Variants of a helical minibinder against a bacterial DUF4142 domain-containing protein

The starting design was a 90-residue helical minibinder, modelled with its second helix lying against a helical surface of the target, a bacterial DUF4142 domain-containing protein. All structures and effects described here are computational predictions, and none has been checked by experiment.

Target sequence: MIILVSFFAFLGYVSTSYAHCDTLDGPVVESARKALASGDVTPVLKWIAASDEEAIRSAFQKTMEVRSINTQARELADMYFFETLVRIHRANEGALYTGLKPGTEVDPAVALADKALASGSVDKLTDVLTEAMAKRIQELFQKTLEAQKHADESVGAGRQFVEHYVNFTHFAEKAHALIKGTAGGHSH

Starting design: GIPQLERLIGFLKETLRRHRAGEIDAEEAAEKLIILLLAFQDDIEPAVERAMEEFMYEAYKQGVTDDEMEAFIEGLIGHFEEKLREARAQ

Predicted complex (target, then binder):
């Protein structure tokens, strides 16, 4: 505990980079900043469905008109556009929109995905996630087997077994649903 | 539990050995730590998990030196060895 805490204090902490679509420093808002700087909405259109393009073009036009008035108008108008774009983007993903976040969250899996795009190879991301999946399944299974050995010794031991069994089977169910693409019961 | 801590420590020690031997670089060692974090999440305290995530993300975005990577892995080994000793004493 003390050694690990001292280790982090010694290393210092450097800034993070873009990782999420619903942050002010994420790739969606970066596309919007480019569009506003150039007066060309095209960079943002990849983030939305074709059916939403008219709404985004209309919001972009309003933003361009207001942002030219003064610095405060620009800040408000630009924020209006960022929120509109991210909200529509999150809706297209079927995801809950909870507002723009001020900064990036640290997520090593997203960092690997970004590196995959930068390098043109997904081998590292694939290898990491498949090995992690295999090891996670193995650990959940082993906890269940160990608890099973004791399950009939007491009600408490039986409850421990049930807890591990549920964790193991729910993980398998979630992993299957993730790959199949049927999370949340929303199909088509 | 004790078997999970033993495997976790073994994974960390093998990662450190390979890095010291020049078989994997700091980025590849960070990849092994991501696997460990995901696989053993129930045996890693939230504070340690956050520390691992932040270190590994910085390793990918800014880079870390070989010495920094090895010191971090050594710190993790020490932490989990103490946990293992505590678990065996109960």
């Amino acid at each position: 505990m003390i050694i690990l805490v001292s280790f982090f204090a010694f290393l210092g902490y450097v800034s993070t980079s873009y990782a999420h679509c619903d942050t002010l420093d994420g790739p969606v808002v970066e596309s919007a900043r480019k569009a506003l700087a150039s007066g060309d909405v095209t960079p943002v259109l990849k983030w939305i469905a074709a059916s939403d393009e008219e709404a985004i073009r209309s919001a972009f036009q309003k933003t361009m008109e207001v942002r030219s008035i003064n610095t405060q108008a620009r800040e408000l108008a630009d924020m209006y556009f960022f929120e509109t774009l991210v909200r529509i983007h999150r809706a297209n993903e079927g995801a809950l929109y909870t507002g723009l976040k001020p900064g990036t969250e640290v997520d090593p899996a997203v960092a690997l995905a970004d590196k995959a795009l930068a390098s043109g190879s997904v081998d590292k991301l694939t290898d990491v996630l498949t090995e992690a999946m295999a090891k996670r399944i193995q650990e959940l299974f082993q906890k269940t087997l160990e608890a099973q050995k004791h399950a009939d010794e007491s009600v408490g031991a039986g409850r421990q077994f049930v807890e591990h069994y549920v964790n193991f089977t729910h993980f398998a169910e979630k992993a299957h649903a993730l790959i199949k693409g049927t999370a949340g019961g929303h199909s088509h | 539990g004790i078997p999970q801590l033993e495997r976790l420590i073994g994974f960390l020690k093998e990662t450190l050995r390979r890095h010291r031997a020049g078989e994997i670089d700091a980025e590849e060692a960070a990849e092994k730590l991501i696997i460990l974090l995901l696989a053993f999440q129930d045996d890693i305290e939230p504070a340690v998990e956050r520390a691992m995530e932040e270190f590994m993300y910085e390793a990918y975005k800014q880079g870390v030196t070989d010495d920094e990577m090895e010191a971090f892995i050594e710190g993790l080994i020490g932490h989990f060895e103490e946990k293992l000793r505590e678990a065996r004493a109960q």

At the centre of the interface, binder I34, I35, L38 and A39 together covered target P108, V128, E131, A132 and K135. Salt bridges flanked this patch, joining binder E27, E31 and K32 to target K115, K124 and E131 on one side, and binder R7, D42 and D43 to target R136, E139 and K143 on the other. From helix 1, binder F11 also lay against target K135. On helix 3, binder Y57 met target V106, and binder Y60 rested on target A111, L112 and K115.

1. M56I, in helix 3, raised computed binding over the starting design. Methionine and isoleucine both only grazed target P108, so the contacts did not explain the gain. The pose shifted, and the shorter, branched side chain may have let the helix settle more favorably. The mutation was carried forward.

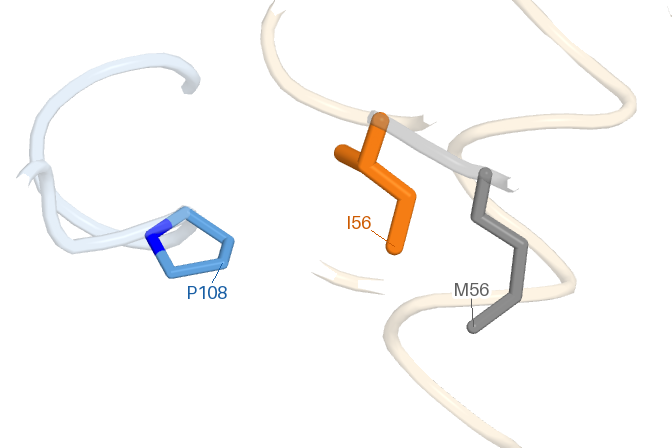
M56I beside target P108, with the old side chain in gray, the new one in orange and the target residue in blue. Throughout, dashed lines are the polar contacts of just the one model drawn; only those that persist from model to model count as bonds in the text.

2. D43Q, in the loop after helix 2, scored about level with the best design so far. The aspartate had formed a salt bridge with target K143, whereas the neutral glutamine only brushed that lysine in a shifted pose. This charge pair appeared dispensable, perhaps because binder D42 also paired with it. Aspartate was retained.

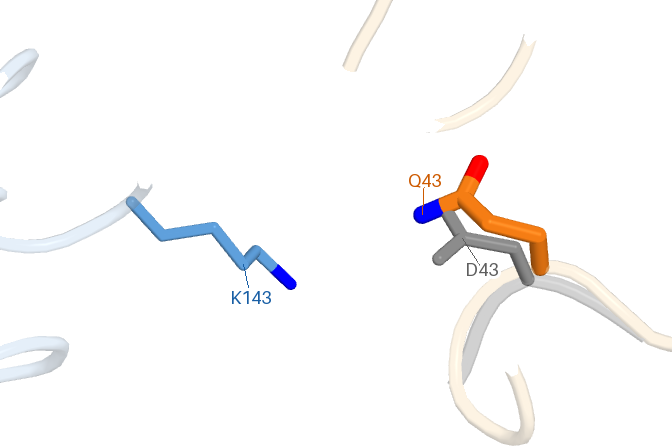
D43Q and target K143, with the old binder laid onto the new pose.

3. A39E, in helix 2, made a much poorer predicted binder and was dropped. Like alanine, glutamate lay against target K135, but it also brought a negative charge near target E139. The pose shifted, placing binder D43 near the same acid and separating binder F11 and F40 from target K135 and E139, respectively. New contacts from binder E53 to target P108 and binder K61 to target D114 did not compensate. Charge repulsion and added bulk were both plausible causes.

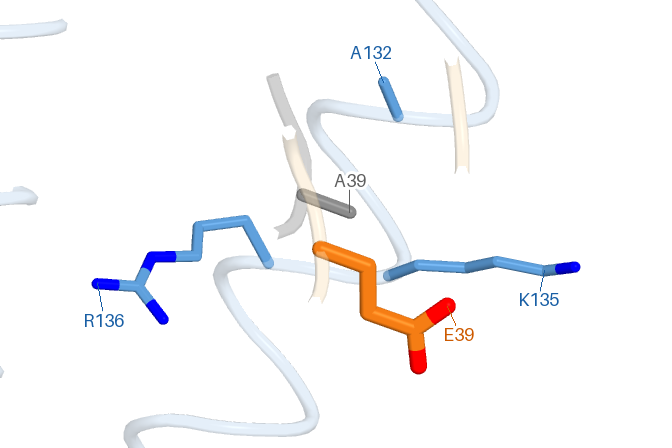
A39E with target A132, K135 and R136.

4. H79Y, in helix 4, left computed binding essentially unchanged. Histidine had made glancing contact with target L4, while tyrosine, in an altered pose, rested against target F7. Pairing aromatic side chains near the target's N terminus brought no evident advantage, and the mutation was not kept.

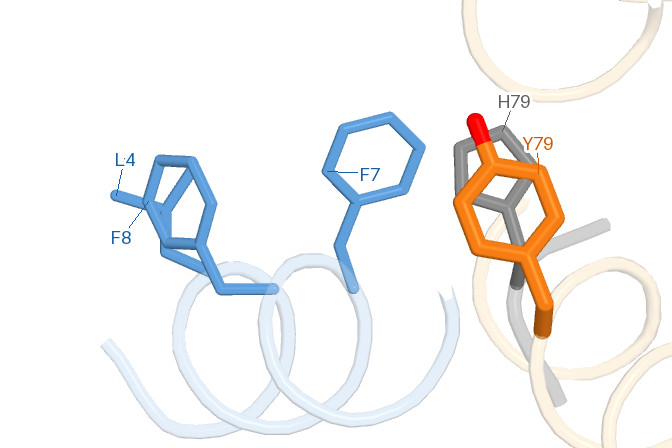
H79Y with target L4, F7 and F8.

5. The helix 3 mutant E54L scored neither above nor below the best design so far. Glutamate had formed a hydrogen bond to target S15, which a leucine side chain cannot do, and after a shift in pose the leucine had no persistent partner. The bond therefore seemed to contribute little. Glutamate stayed.

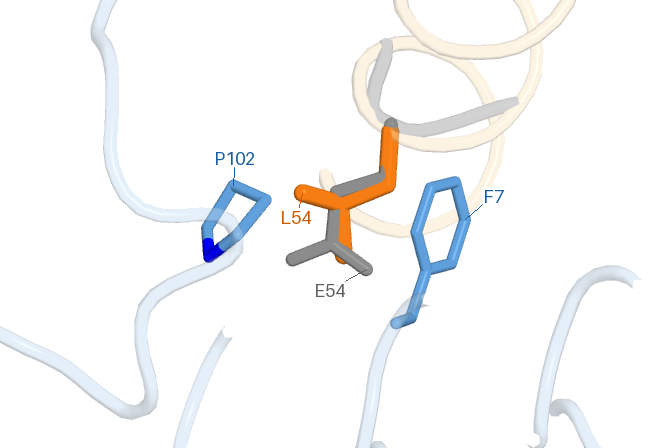
E54L with target F7 and P102, the old binder superimposed on the new pose.

6. E31N, in helix 2, gave a comparable predicted binder and was not adopted. Glutamate had lain against target K124 and V128, forming a salt bridge with the lysine, whereas asparagine kept only the valine contact. As the pose moved, binder E53 reached target P108 and binder Y57 reached target D107 and A111, which may have offset the lost charge pair.

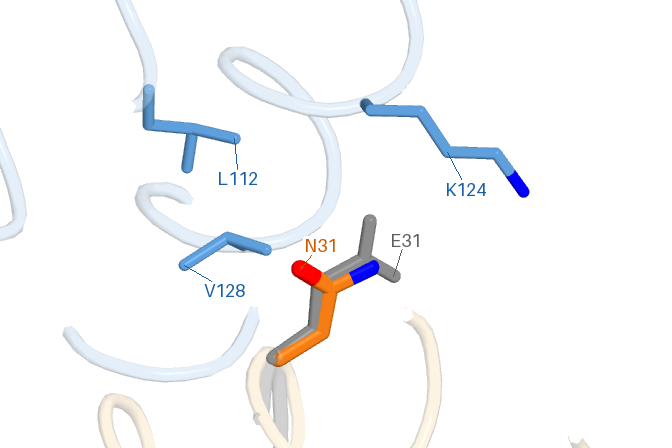
E31N with target L112, K124 and V128, the old binder overlaid on the new pose.

7. With Y57Q, in helix 3, computed binding held steady. Tyrosine had leaned on V106 in a target loop, while glutamine contacted both target E105 and V106 and hydrogen-bonded to the latter's backbone. In the shifted pose, binder Y60 met target P108 and binder K61 met target T104, but binder E31 lost its packing against target K124. The polar arrangement seemed an even trade for the aromatic one, and tyrosine was retained.

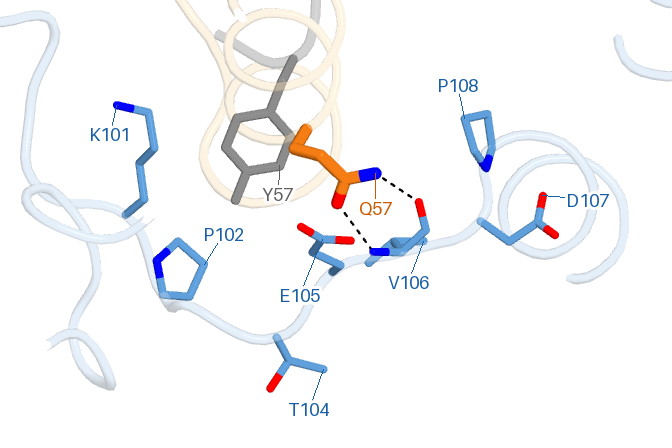
Y57Q with target K101, P102 and T104 through P108.

8. I34Y, in helix 2, scored above the best design so far. Isoleucine had sat against the nonpolar side chains of target P108, L112 and V128. Tyrosine preserved these contacts, extended to target A109 and hydrogen-bonded to its backbone. The pose also adjusted: binder Y57 and Y60 gained packing against target A111, and Y60 exchanged its packing on target K115 for P108. The ring probably filled the hydrophobic patch more fully while its hydroxyl found a polar partner. I34Y was carried forward with M56I.

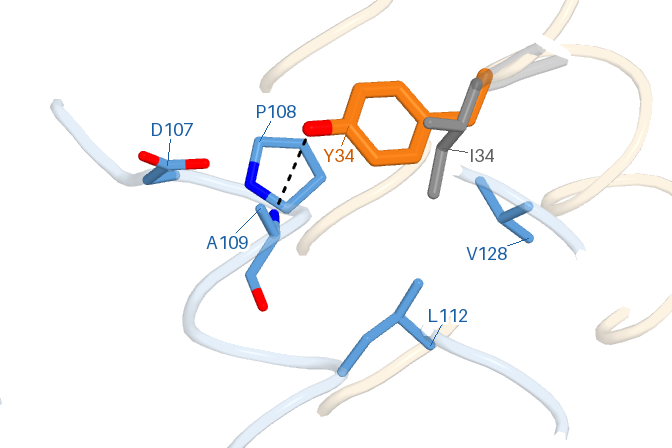
I34Y with target D107, P108, A109, L112 and V128.

9. F55W, in helix 3, made no appreciable difference to computed binding. Neither aromatic side chain engaged the target consistently, so the larger ring added no lasting contact of its own. Nearby binder Y57 picked up target P108 without apparent benefit, and phenylalanine remained.

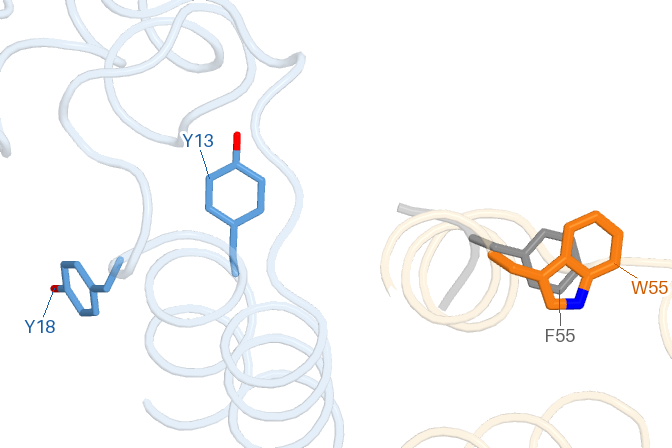
F55W with target Y13 and Y18.

10. E54L, now made in the M56I/I34Y background, again scored on a par with the best design so far. Here glutamate had no stable target partner, and leucine settled against target V106 as the pose shifted. This added hydrophobic contact with the target loop was evidently not enough to matter, and the mutant was set aside.

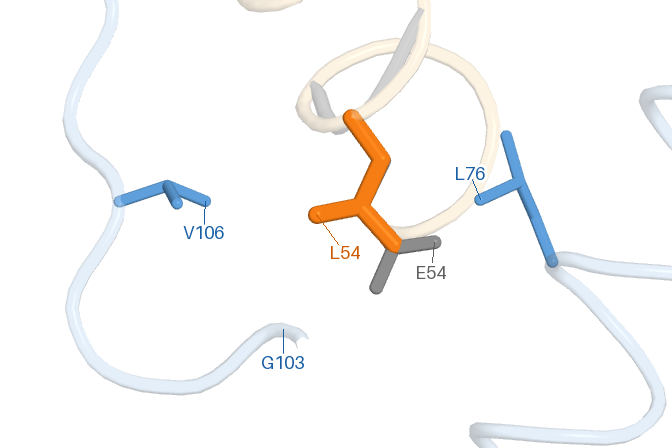
E54L with target L76, G103 and V106, the old binder laid onto the new pose.

11. Computed binding went down sharply with I35L, in helix 2. Isoleucine had fitted among target V128, E131, A132 and K135, and leucine kept all but V128. Binder F11 also lost target K135, and the salt bridge from binder K32 to target E131 disappeared. Because the two side chains match in size and are similarly hydrophobic, the result pointed to shape: branching next to the backbone probably suited this central site. Isoleucine was kept.

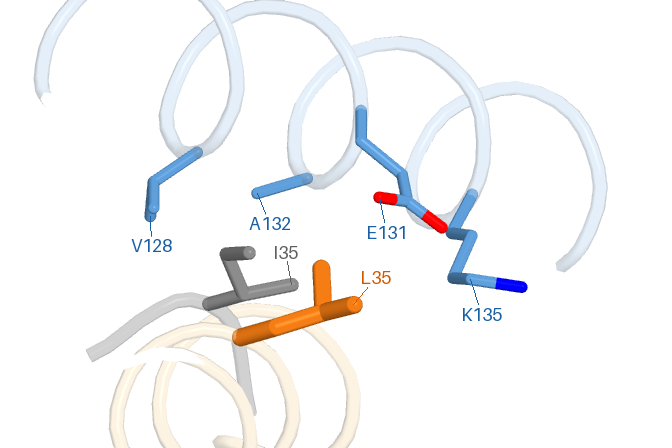
I35L with target V128, E131, A132 and K135.

12. E54R was neither a better nor a poorer predicted binder. It reversed the charge at a helix 3 position where glutamate had no regular contact, and the arginine merely skimmed target V106. Together with the leucine mutants, this suggested a site indifferent to acidic, basic or nonpolar character. The mutation was not taken further.

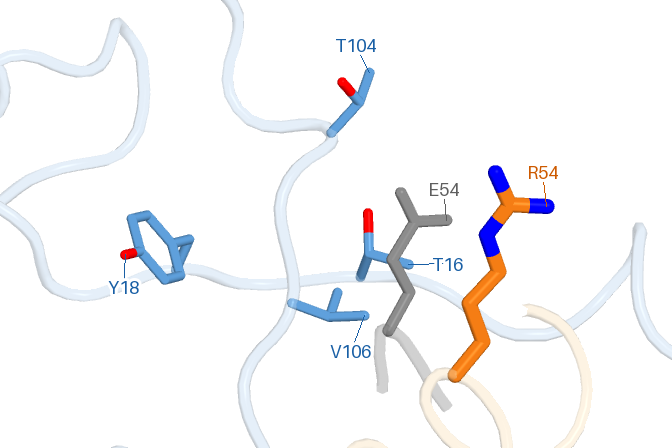
E54R with target T16, Y18, T104 and V106.

13. E58H, a turn further along helix 3, left computed binding where it was. Neither glutamate nor histidine held a lasting contact with the target, consistent with a position contributing little to the interface. The best design so far remained M56I/I34Y.

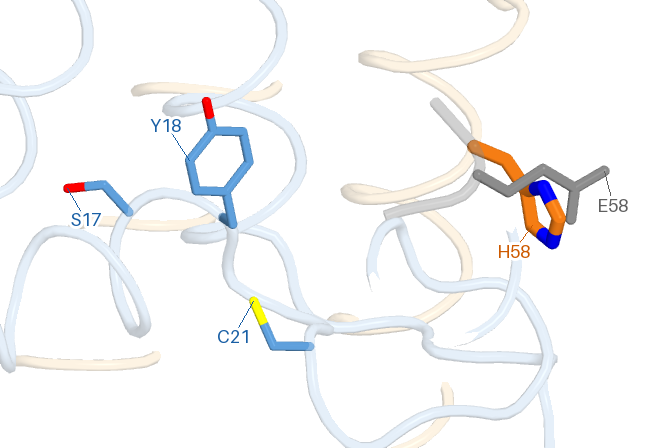
E58H with target S17, Y18 and C21.

14. E31D, in helix 2, produced a better predicted binder and was carried forward. Aspartate reproduced the packing of glutamate against target K124 and V128 and its salt bridge to the lysine, so the contacts alone did not account for the gain. Since the similarly sized asparagine had been neutral in an earlier background, the benefit may have required both a shorter, less flexible side chain and a negative charge. Binder K32 lost its salt bridge to target E131, suggesting that the same loss was not the main problem in I35L.

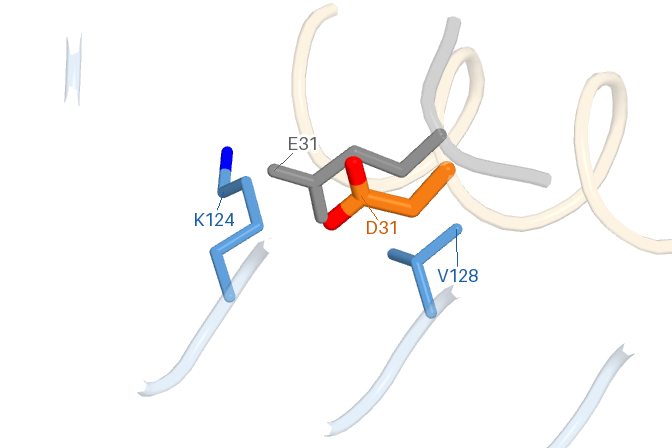
E31D with target K124 and V128.

15. F40Y, at the end of helix 2, scored about the same as the best design so far. Both rings lay against target E139, and tyrosine added a hydrogen bond to it. Such a bond may only repay the cost of displacing water from the two polar groups. Phenylalanine was retained.

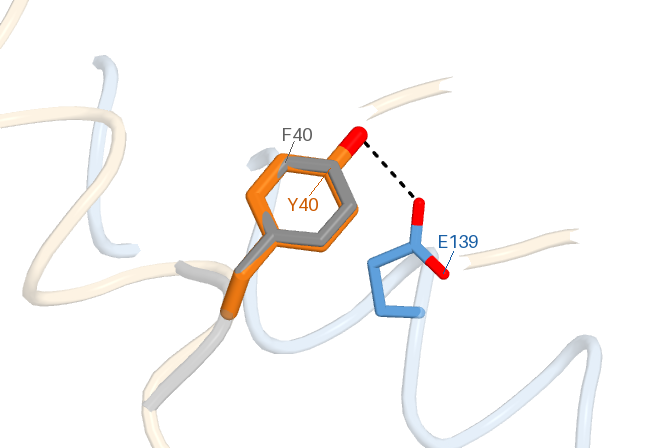
F40Y and target E139, with the old binder superimposed on the new pose.

16. Computed binding was little affected by Q41S, in the loop after helix 2. Glutamine had rested along target R136, which the shorter serine scarcely reached. That packing thus appeared to be a minor part of the interface, and the mutation was not kept.

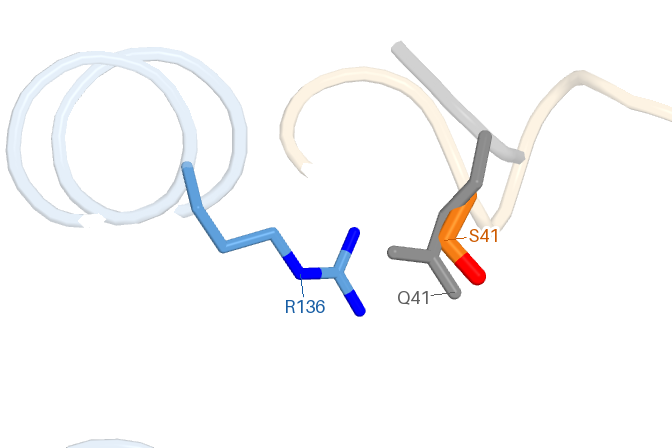
Q41S with target R136.

17. D42M, in the same loop, roughly matched the best design so far. Aspartate had formed salt bridges with target R136 and K143, while methionine made only light contact with these and with target L140. The pose shifted, and target R136 lost its packing with binder Q41 but gained a hydrogen bond to the backbone of binder L38. Either this compensated or the salt bridges were worth little. Aspartate stayed.

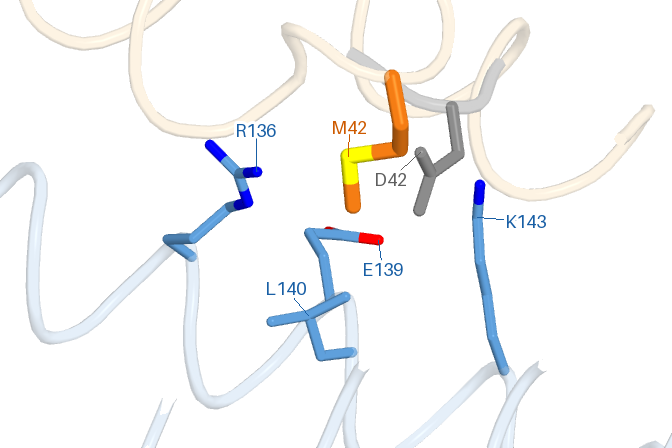
D42M with target R136, E139, L140 and K143.

18. R7E, in helix 1, brought no clear change in computed binding. It replaced a salt bridge to target E139 with two neighbouring negative charges, and binder D43 also came near that glutamate. The contacts did not explain this tolerance, although water may screen charges at the edge of an interface. The mutation was not adopted.

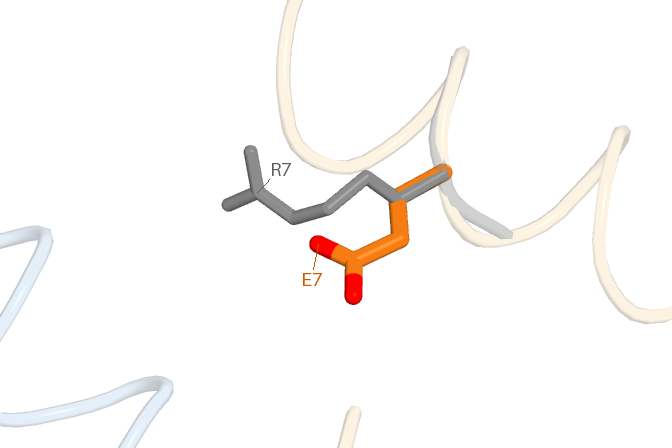
R7E with the old binder laid onto the new pose and no target residue near enough to be drawn.

The best design overall was E31D/I34Y/M56I, which scored far above the starting design and had a confidently predicted interface.

Final design: GIPQLERLIGFLKETLRRHRAGEIDAEEAADKLYILLLAFQDDIEPAVERAMEEFIYEAYKQGVTDDEMEAFIEGLIGHFEEKLREARAQ

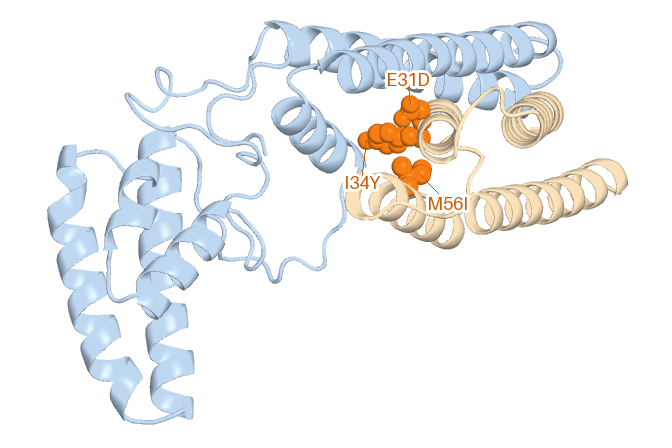
The final complex, with the target in pale blue, the binder in pale orange and the E31D, I34Y and M56I side chains as orange spheres.

For this target, the predictions favored a close fit along binder helix 2. Position 35 did best as isoleucine, set among target V128, E131, A132 and K135, with binder L38 and a small A39 continuing the nonpolar face. Position 34 favored a tyrosine that covered target P108, L112 and V128 and bonded to the backbone of target A109, and position 31 favored a short acid facing target K124. On helix 3, isoleucine was preferred at position 56, which lay against target P108 in the final model. Binder Y57 and Y60 spread over the adjoining target surface between V106 and L112, although glutamine had served equally at 57 in an earlier background.

The predictions were largely indifferent to the mutations tried at binder positions 7, 40 to 43, 54, 55, 58 and 79, even where salt bridges were removed or new contacts made. They strongly disfavored leucine at 35 and glutamate at 39, both of which also cost binder F11 its contact with target K135. The modelled preference was thus to preserve the shape of the central hydrophobic contact and to avoid a larger, acidic side chain beside it, between target K135 and E139.